User: The target is the cell division protein BolA from Gammaproteobacteria.

Target sequence: MESTQIAALLESAFPDCRISVEGGDGKFMVTAVGDAFDGLNAVKRQQAVYRVLNGHISSGAIHAVTMRLSTPAEQASSSS

Starting antibody Fv, numbered sequentially along each chain: VH: QVQLQESGPGLVKPSETLSLTCTVSGFSSVGVFDHWVRQAPGKGLEWLGVILHPGEPEYNTPFTSRLTISVDTSKNQFSLKLSSVTAADTAVYYCARLTYNDEWHWGQGTLVTVSS VL: EIVLTQSPDFQSVTPKEKVTITCRASQSVGDYLHWYQQKPDQSPKLLIKHASELESGIPSRFSGSGSGTDFTLTINSLEAEDAATYYCQQDHSDPLTFGQGTKLEIK

A model of the two together, with the target as the first chain:
């Protein structure tokens, strides 16, 4: 499974988020930024992503997923 | 079928470290979120924190300086360490696993008494 | 921190009667409000998730309603085995919090 396929799945599920997926060989990094995460704790944010990807994780097409899930406000407050 | 079991010493001296392990059986650890919750005698339930996979643990604010939650994926275990305990930390400690589908699975609970 | 306030704290109830327990959140939790039953010396048991979704294996006499800040657990025809303490719990925002509990006893 390729990172572009994962990005397409996530973009379809989260149309108002900016999605970036890197990786290969079953190991991927998902970065998502959007207001859909506003007010939610980290567990709720990760659950939302896992629900989209669960079939591919359970089939073994995805072995590991690292996630960075934020709102635009949270991303803007990051500093060097 | 998921089963969780807490283990560790039932008696801890004040100022020492409370240490518990939760062993999970019967289920894959994919898409799960592992929590510790406690209940003081005669009191309500208090959330301590969660470990995300992958990710760092997140702790309830009063515990951030004293609490460590960790995971051993090879043994399907996760652990709690609470330092500098007092009598106020006497409670039944529960481990609990939350799935991505909002299914909660609770351990049986283990009483830890902090007493000199 | 989101405070969950249950009402009543305690109720003594005759079998077959309808019981209503309320949970009020200090801030909106959407539908991320769950109901648990806890019997003495047992771990909490999930009854209702997402305010109104009955957990598998839970009798249909249990139901939940509400959203946002005001939530209700209903037991339509109380049975003796329903004597327990009931908690609401939110996992919308950290820290996860529980209501103070409602103890039901059988007359």
């Amino acid at each position: 499974m390729e990172s572009t396929q994962i990005a397409a799945l996530l973009e379809s599920a989260f149309p108002d988020c900016r999605i970036s997926v890197e990786g290969g060989d079953g190991k991927f990094m998902v970065t998502a930024v959007g207001d859909a995460f506003d007010g939610l704790n980290a567990v709720k944010r990760q659950q939302a992503v896992y629900r989209v990807l669960n079939g591919h994780i359970s089939s073994g097409a995805i072995h590991a997923v690292t996630m960075r899930l934020s709102t635009p406000a949270e991303q803007a407050s990051s500093s060097s | 079928q998921v089963q969780l079991q807490e283990s560790g010493p039932g008696l801890v001296k004040p100022s020492e470290t409370l240490s518990l392990t939760c062993t999970v059986s019967g289920f894959s650890s994919v898409g799960v979120f592992d929590h510790w919750v406690r209940q003081a005698p005669g009191k309500g339930l208090e959330w301590l924190g969660v470990i995300l996979h992958p990710g760092e643990p997140e702790y309830n604010t009063p515990f951030t300086s004293r609490l460590t939650i960790s995971v051993d994926t090879s043994k399907n275990q996760f652990s709690l360490k609470l330092s500098s305990v007092t009598a106020a930390d006497t409670a039944v400690y529960y481990c609990a696993r939350l799935t991505y589908n909002d299914e909660w699975h609770w351990g049986q609970g283990t009483l830890v008494t902090v007493s000199s | 921190e989101i405070v969950l306030t249950q009402s009543p704290d305690f109720q003594s109830v005759t079998p077959k009667e309808k019981v209503t327990i309320t949970c009020r959140a200090s801030q909106s939790v959407g539908d991320y409000l769950h109901w648990y039953q806890q019997k003495p010396d047992q771990s909490p048991k999930l009854l209702i998730k997402h305010a109104s979704e009955l957990e598998s294996g839970i009798p249909s006499r249990f139901s939940g309603s509400g959203s946002g800040t005001d939530f209700t657990l209903t037991i339509n025809s109380l049975e003796a085995e329903d004597a327990a303490t009931y908690y609401c719990q939110q996992d919308h925002s950290d820290p996860l919090t529980f209501g103070q509990g409602t103890k039901l006893e059988i007359k």

All structures and binding outcomes here come from computed models of the complex, not from measurements.

What happens with heavy-chain Leu52 to Asp, light-chain Asp94 to Asn and light-chain Leu96 to Tyr together?

Advisor: Predicted binding is far weaker, so the starting design remains the incumbent. Originally, heavy-chain Leu52 rests against target Ala42, Val43 and Gln46, light-chain Asp94 hydrogen-bonds to target Asn41, and light-chain Leu96 grazes that asparagine. The variant cannot be placed reliably, so its contacts are unknown. A charge beside a nonpolar patch may be costly, but no substitution is isolated.

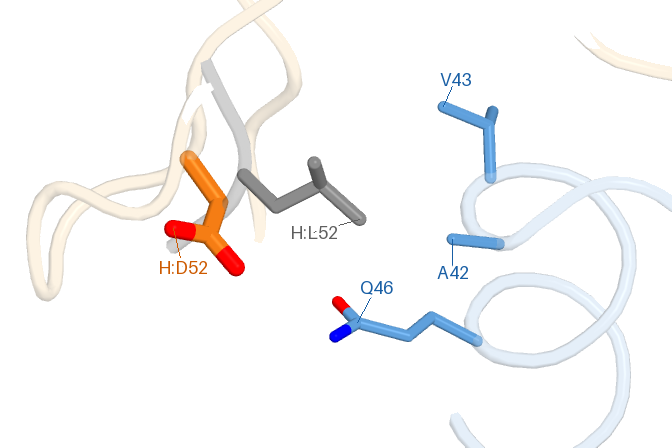
Heavy-chain Leu52 to Asp, overlaid on the earlier pose, with the old side chain gray, the new one orange and target Ala42, Val43 and Gln46 blue. These views use one predicted model apiece and draw its polar contacts as dashes; the description keeps to bonds found in a majority of the models.

User: What about heavy-chain Glu58 to Ile and Tyr100 to Leu, with light-chain His92 to Asp?

Advisor: The modelled interface deteriorates. Heavy-chain Ile58 settles against target Ala42, but Leu100 lacks the tyrosine's packing on target Arg51 and Asn54 and its hydrogen bond to the latter. Light-chain Asp92 trades contacts with target Gly39 and Asn41 for a backbone hydrogen bond to Lys44. Heavy-chain Leu52 also loses packing, and heavy-chain Asp102 its salt bridge to target Lys44, so the cost may be spread widely.

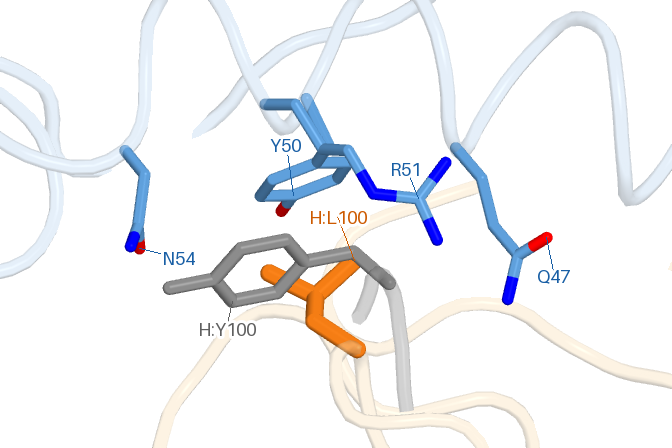
Heavy-chain Tyr100 to Leu beside target Gln47, Tyr50, Arg51 and Asn54.

User: And heavy-chain Phe33 to Tyr, with light-chain Tyr32 to His and Ser93 to Ile?

Advisor: Predicted affinity is lower. Heavy-chain Tyr33 keeps the ring's contacts and adds a hydrogen bond to target Gln46, while light-chain His32 still lies against target Lys44. However, light-chain Ile93 loses serine's hydrogen bond to the target Gly39 backbone, and light-chain His92 its backbone bond with target Asn41. These losses may outweigh the gain, though the substitutions cannot be separated.

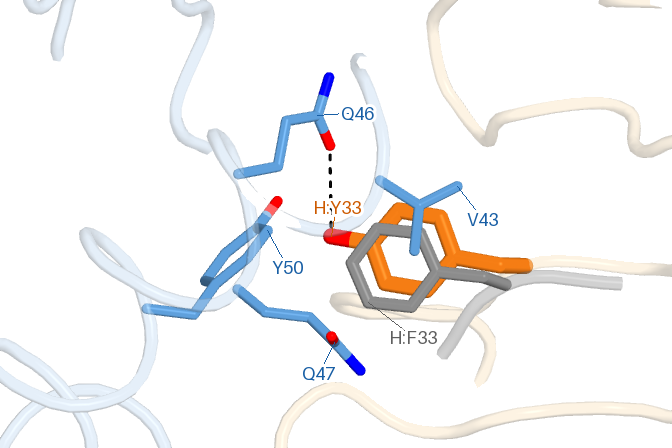
Heavy-chain Phe33 to Tyr among target Val43, Gln46, Gln47 and Tyr50.

User: How does heavy-chain Leu52 to Tyr fare with light-chain Asp91 to Phe and Asp94 to Leu?

Advisor: It is far inferior by the score, and no dependable binding geometry emerges. The variant removes the carboxylates through which light-chain Asp91 pairs with target Lys44 and light-chain Asp94 bonds to target Asn41. Nonpolar replacements probably suit those partners poorly, and tyrosine at heavy-chain 52 may crowd the target helix.

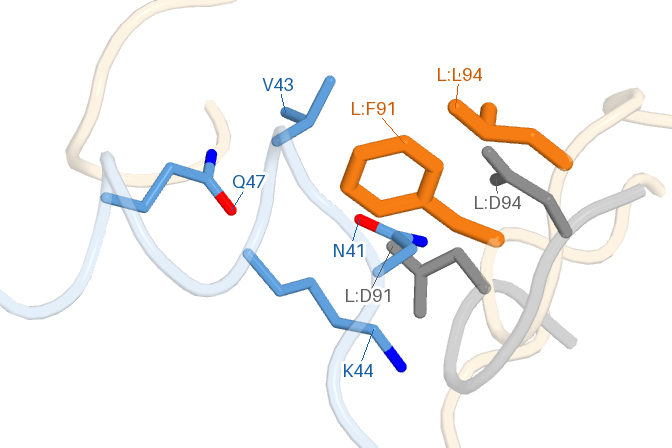
Light-chain Asp91 to Phe and Asp94 to Leu, with target Asn41, Val43, Lys44 and Gln47.

User: What does light-chain Tyr32 to Asp do?

Advisor: Predicted binding is much stronger, and this variant becomes the incumbent. Tyrosine only leans on target Lys44, whereas aspartate keeps that contact and adds a salt bridge. Heavy-chain Val30 also gains contact with target His63. Heavy-chain Asp102 gives up its own bridge to the lysine, light-chain Asp91 its packing there, and light-chain His92 its backbone bond with target Asn41. The new charge pair apparently more than compensates.

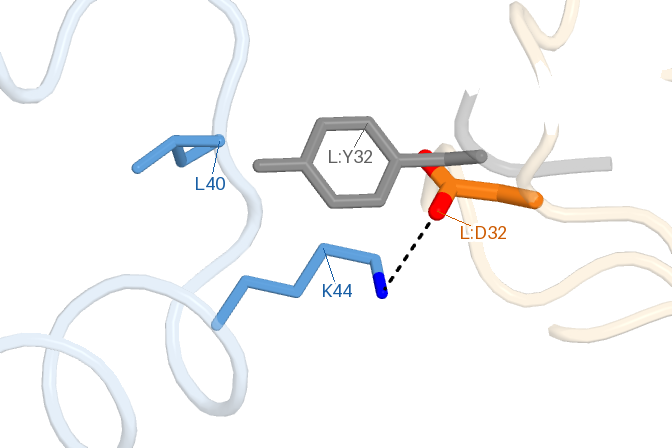
Light-chain Tyr32 to Asp near target Leu40 and Lys44.

User: What about heavy-chain Tyr100 to Leu alone?

Advisor: The modelled interface deteriorates sharply. In this CDR-H3 position, leucine still touches target Gln47, Tyr50, Arg51 and Asn54 and keeps the backbone hydrogen bond to Arg51, but the bond to Asn54 disappears. A smaller, branched side chain probably covers this helical surface less well than a flat ring.

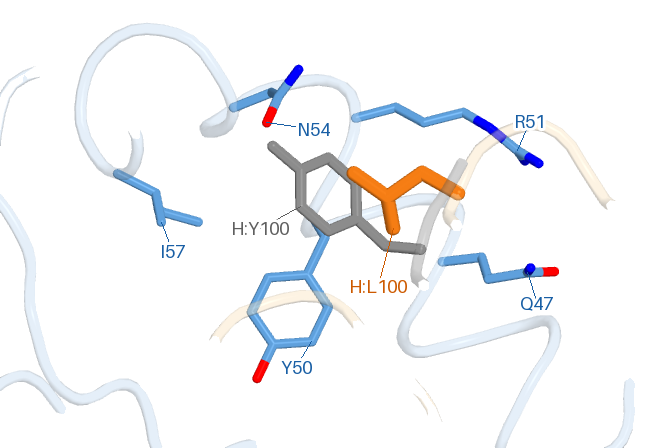
Heavy-chain Tyr100 to Leu against target Gln47, Tyr50, Arg51, Asn54 and Ile57.

User: And light-chain Ser93 to His?

Advisor: Predicted affinity is essentially unchanged, and serine stays. In the incumbent it only brushes target Asn41, and histidine makes no lasting contact, so little seems to be at stake.

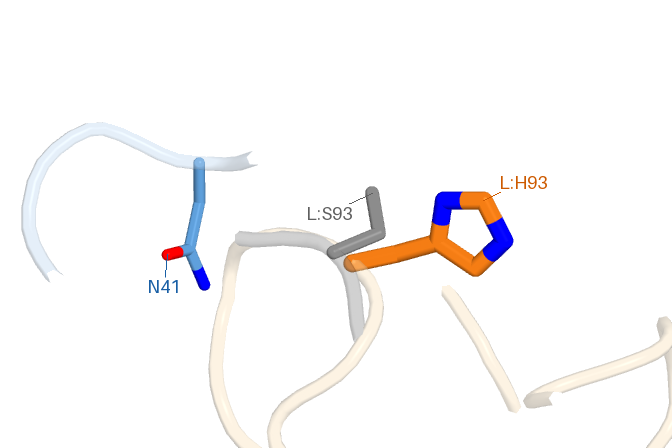
Light-chain Ser93 to His near target Asn41.

User: What follows from heavy-chain Phe33 to His and Leu52 to Ile, plus light-chain Asp91 to Phe?

Advisor: Predicted binding is much weaker. Heavy-chain His33 hydrogen-bonds to target Gln46 instead of packing against it, and heavy-chain Ile52 holds target Ala42 but loses Val43 and Gln46. Light-chain Phe91 touches target Lys44 but forfeits the salt bridge and the backbone bond to target Asn41. Heavy-chain Tyr100 also loses its hold on target Gln47 and Arg51. Some new packing appears elsewhere, seemingly too little to offset these combined losses.

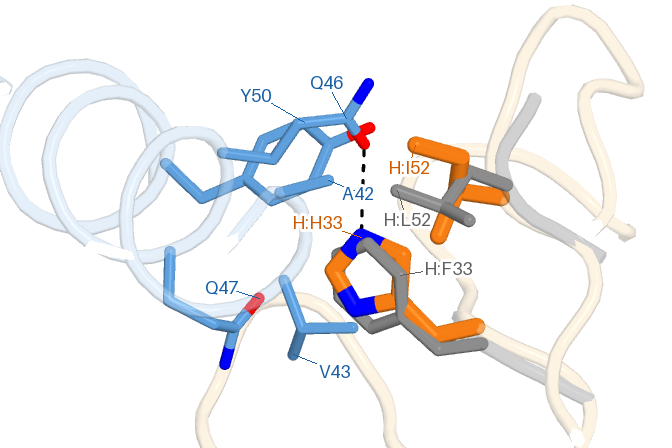
Heavy-chain Phe33 to His and Leu52 to Ile, with target Ala42, Val43, Gln46, Gln47 and Tyr50.

User: How about heavy-chain Phe33 to Leu?

Advisor: Predicted affinity is far lower. This CDR-H1 phenylalanine spans target Val43, Gln46, Gln47 and Tyr50, while leucine reaches only Val43 and Gln46. Heavy-chain Tyr100 loses contact with target Gln47 too. The ring appears to bridge successive helical turns and may support its neighbour.

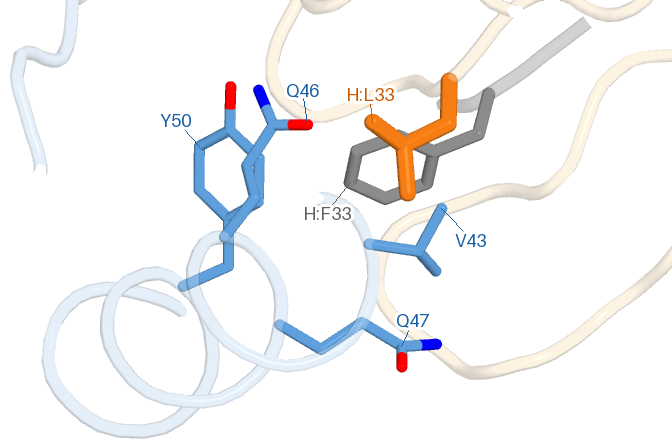
Heavy-chain Phe33 to Leu beside target Val43, Gln46, Gln47 and Tyr50.

User: And heavy-chain Gly55 to Asp?

Advisor: The variant is superior by the score and becomes the incumbent. Neither residue at this CDR-H2 position makes steady contact with the target, so the contacts do not explain the gain.

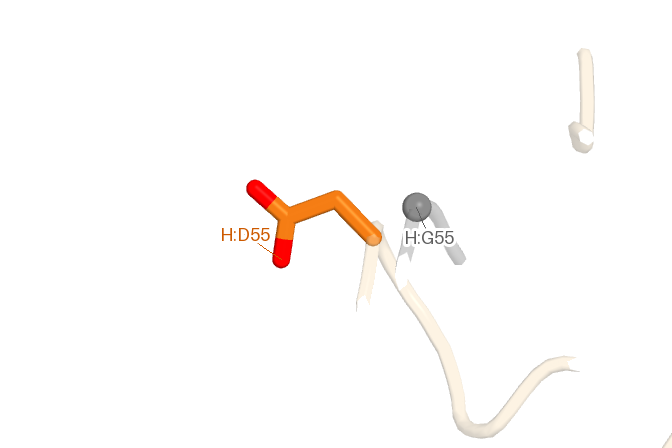
Heavy-chain Gly55 to Asp, with no target residue close enough to show.

User: What does heavy-chain Val30 to Ile do?

Advisor: Predicted binding holds about level, so valine is retained. Valine sits against target Ile57 and His63, and isoleucine extends to Ile62 and Ala64 as well. Meanwhile, heavy-chain Tyr100 loses touch with target Ile57, which may cancel the benefit.

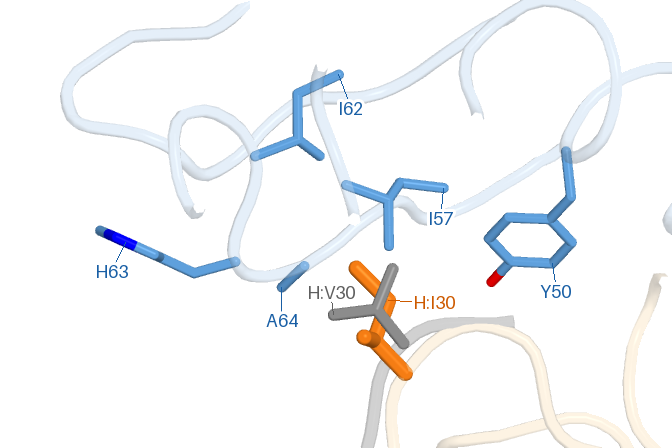
Heavy-chain Val30 to Ile among target Tyr50, Ile57, Ile62, His63 and Ala64.

User: What about heavy-chain Phe33 to Leu and Tyr100 to Trp, with light-chain Asp91 to Pro?

Advisor: The modelled interface deteriorates. Heavy-chain Leu33 keeps the phenylalanine's partners this time, but Trp100 loses packing on target Gln47 and Ile57 and the hydrogen bond to Asn54. Light-chain Pro91 preserves the backbone bond to target Asn41 but has no charge to offer Lys44. New contacts from heavy-chain His53, Pro54 and Leu98 do not rescue the combination, and no single substitution can be blamed.

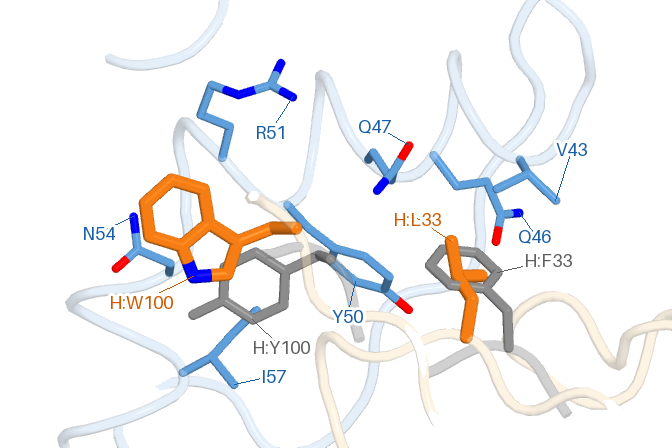
Heavy-chain Tyr100 to Trp and Phe33 to Leu, with target Val43, Gln46, Gln47, Tyr50, Arg51, Asn54 and Ile57.

User: And light-chain His92 to Gln?

Advisor: The variant is about equal by the score, and histidine stays. Both residues merely skim target Gly39, Asn41 and Lys44, suggesting a peripheral position in the incumbent.

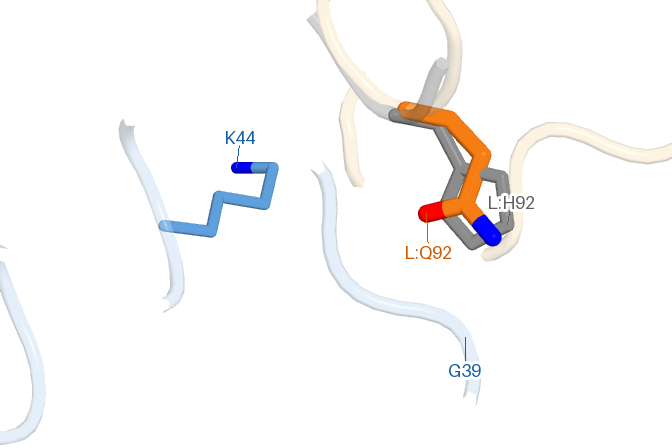
Light-chain His92 to Gln near target Gly39 and Lys44.

User: How do heavy-chain Pro57 to Thr, Glu58 to Ile and Asn101 to Leu fare together?

Advisor: Predicted affinity is higher, and all three enter the incumbent. In the heavy chain, position 57 still has no stable target contact, 58 still grazes target Ala42, and 101 goes from brushing target Arg51 and Asn54 to brushing only Asn54. Light-chain Asp94 gains packing on target Asn41. These small shifts neither clearly explain the gain nor reveal which substitution matters.

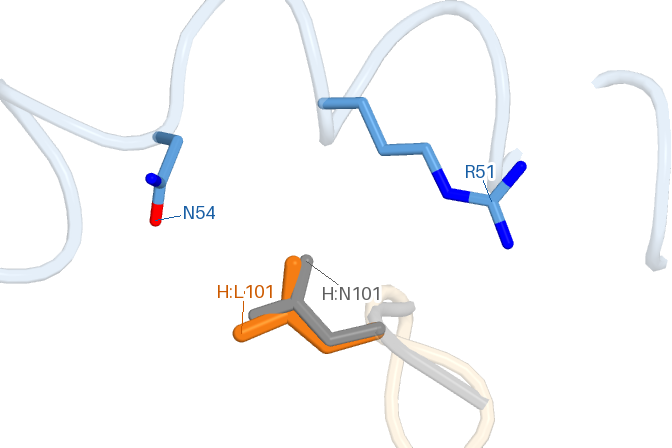
Heavy-chain Asn101 to Leu near target Arg51 and Asn54.

User: What about heavy-chain Ile58 to Val and Tyr100 to Phe, with light-chain Asp31 to Glu?

Advisor: Predicted binding is about the same, so the incumbent stands. Heavy-chain Val58 loses a glancing contact with target Ala42, and light-chain 31 has no steady partner either way. Heavy-chain Phe100 keeps the tyrosine's packing and backbone bond, losing only the hydrogen bond to target Asn54. This suggests the ring matters more than its hydroxyl, although the other substitutions could mask a cost.

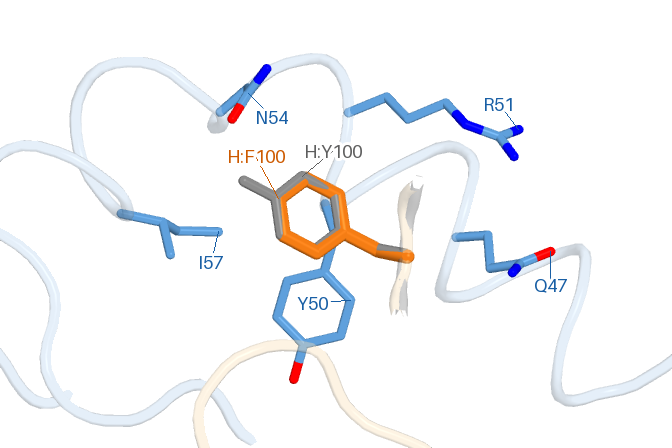
Heavy-chain Tyr100 to Phe against target Gln47, Tyr50, Arg51, Asn54 and Ile57.

User: What does heavy-chain Val30 to Phe do?

Advisor: It is inferior by the score. Phenylalanine retains target Ile57 and His63 and adds Tyr50, Ala64 and Val65, so the contacts alone do not explain the decline. The bulky ring may fit awkwardly between the target's helix and strand.

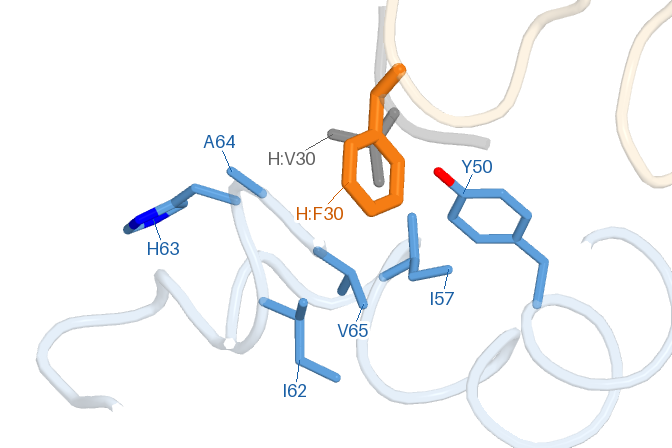
Heavy-chain Val30 to Phe among target Tyr50, Ile57, Ile62, His63, Ala64 and Val65.

User: And heavy-chain Tyr100 to Asn?

Advisor: Predicted binding is weaker. Asparagine still touches target Tyr50 and hydrogen-bonds to Asn54, but loses packing on Gln47, Arg51, Asn54 and Ile57, along with the backbone bond to Arg51. A polar link apparently cannot replace broad aromatic coverage.

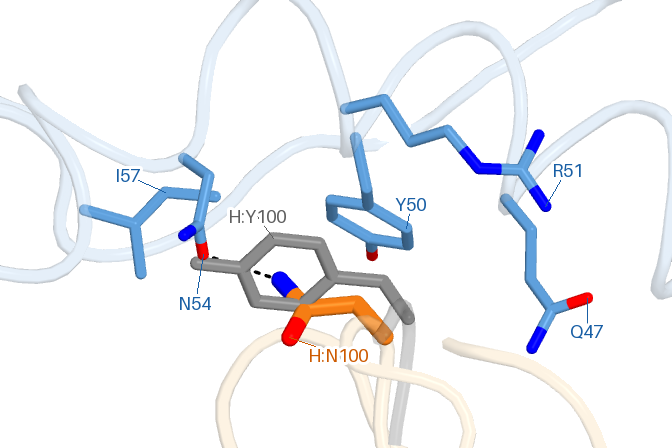
Heavy-chain Tyr100 to Asn beside target Gln47, Tyr50, Arg51, Asn54 and Ile57.

User: How about heavy-chain Val30 to Trp?

Advisor: The modelled interface deteriorates. Tryptophan keeps target Ile57 but exchanges His63 for Tyr50 and Asn54. Heavy-chain Tyr100 loses contact with target Ile57, and light-chain Asp32 its packing on target Lys44, which suggests that the large indole disturbs the wider fit.

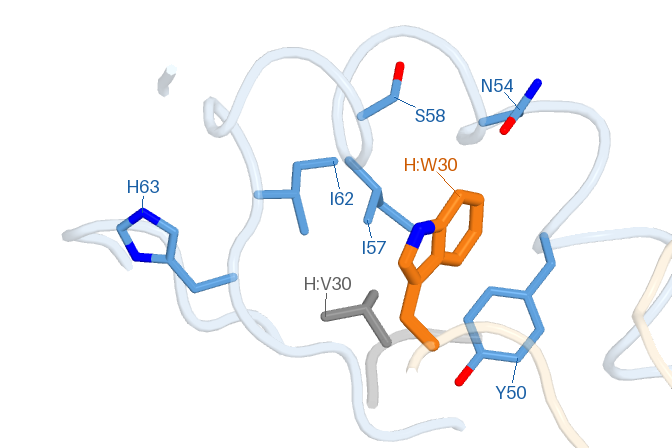
Heavy-chain Val30 to Trp among target Tyr50, Asn54, Ile57, Ser58, Ile62 and His63.

User: Which design ranks highest overall?

Advisor: The incumbent carrying light-chain Tyr32 to Asp and heavy-chain Gly55 to Asp, Pro57 to Thr, Glu58 to Ile and Asn101 to Leu. Its predicted binding is far stronger than the starting design's, and its interface is modelled with confidence.

Its sequence: VH: QVQLQESGPGLVKPSETLSLTCTVSGFSSVGVFDHWVRQAPGKGLEWLGVILHPDETIYNTPFTSRLTISVDTSKNQFSLKLSSVTAADTAVYYCARLTYLDEWHWGQGTLVTVSS VL: EIVLTQSPDFQSVTPKEKVTITCRASQSVGDDLHWYQQKPDQSPKLLIKHASELESGIPSRFSGSGSGTDFTLTINSLEAEDAATYYCQQDHSDPLTFGQGTKLEIK

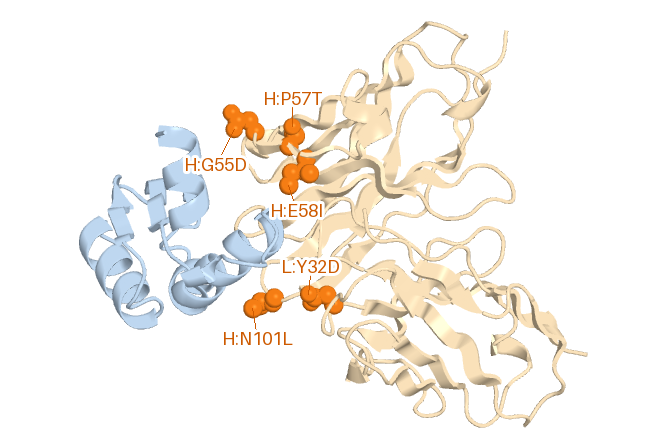
The whole final complex, with the target pale blue, the binder pale orange and side chains that differ from the start as orange spheres.

User: What does this target want from a binder?

Advisor: The predictions favor aromatic rings along the target's helical surface from Val43 to Ile57: phenylalanine at heavy-chain 33, and tyrosine or probably phenylalanine at heavy-chain 100. Heavy-chain Val50 and Leu52 add nonpolar cover around target Val43, while valine or isoleucine suits heavy-chain 30 beside target Ile57 and His63.

They also favor acidic partners for the target's charged and polar groups. Light-chain Asp32 and Asp91 pair with target Lys44, light-chain Asp94 bonds to target Asn41, and heavy-chain Asp102 engages target Arg51 and Gln47, the latter also held by the heavy-chain Thr99 backbone. Heavy-chain Asp55 and the grouped Thr57, Ile58 and Leu101 are favored without a clear contact explanation.

The predictions argue against leucine at heavy-chain 33, leucine or asparagine at heavy-chain 100, and large aromatics at heavy-chain 30. Replacing heavy-chain Leu52 or light-chain Asp91 or Asp94 also looks risky, though that evidence comes only from combined substitutions.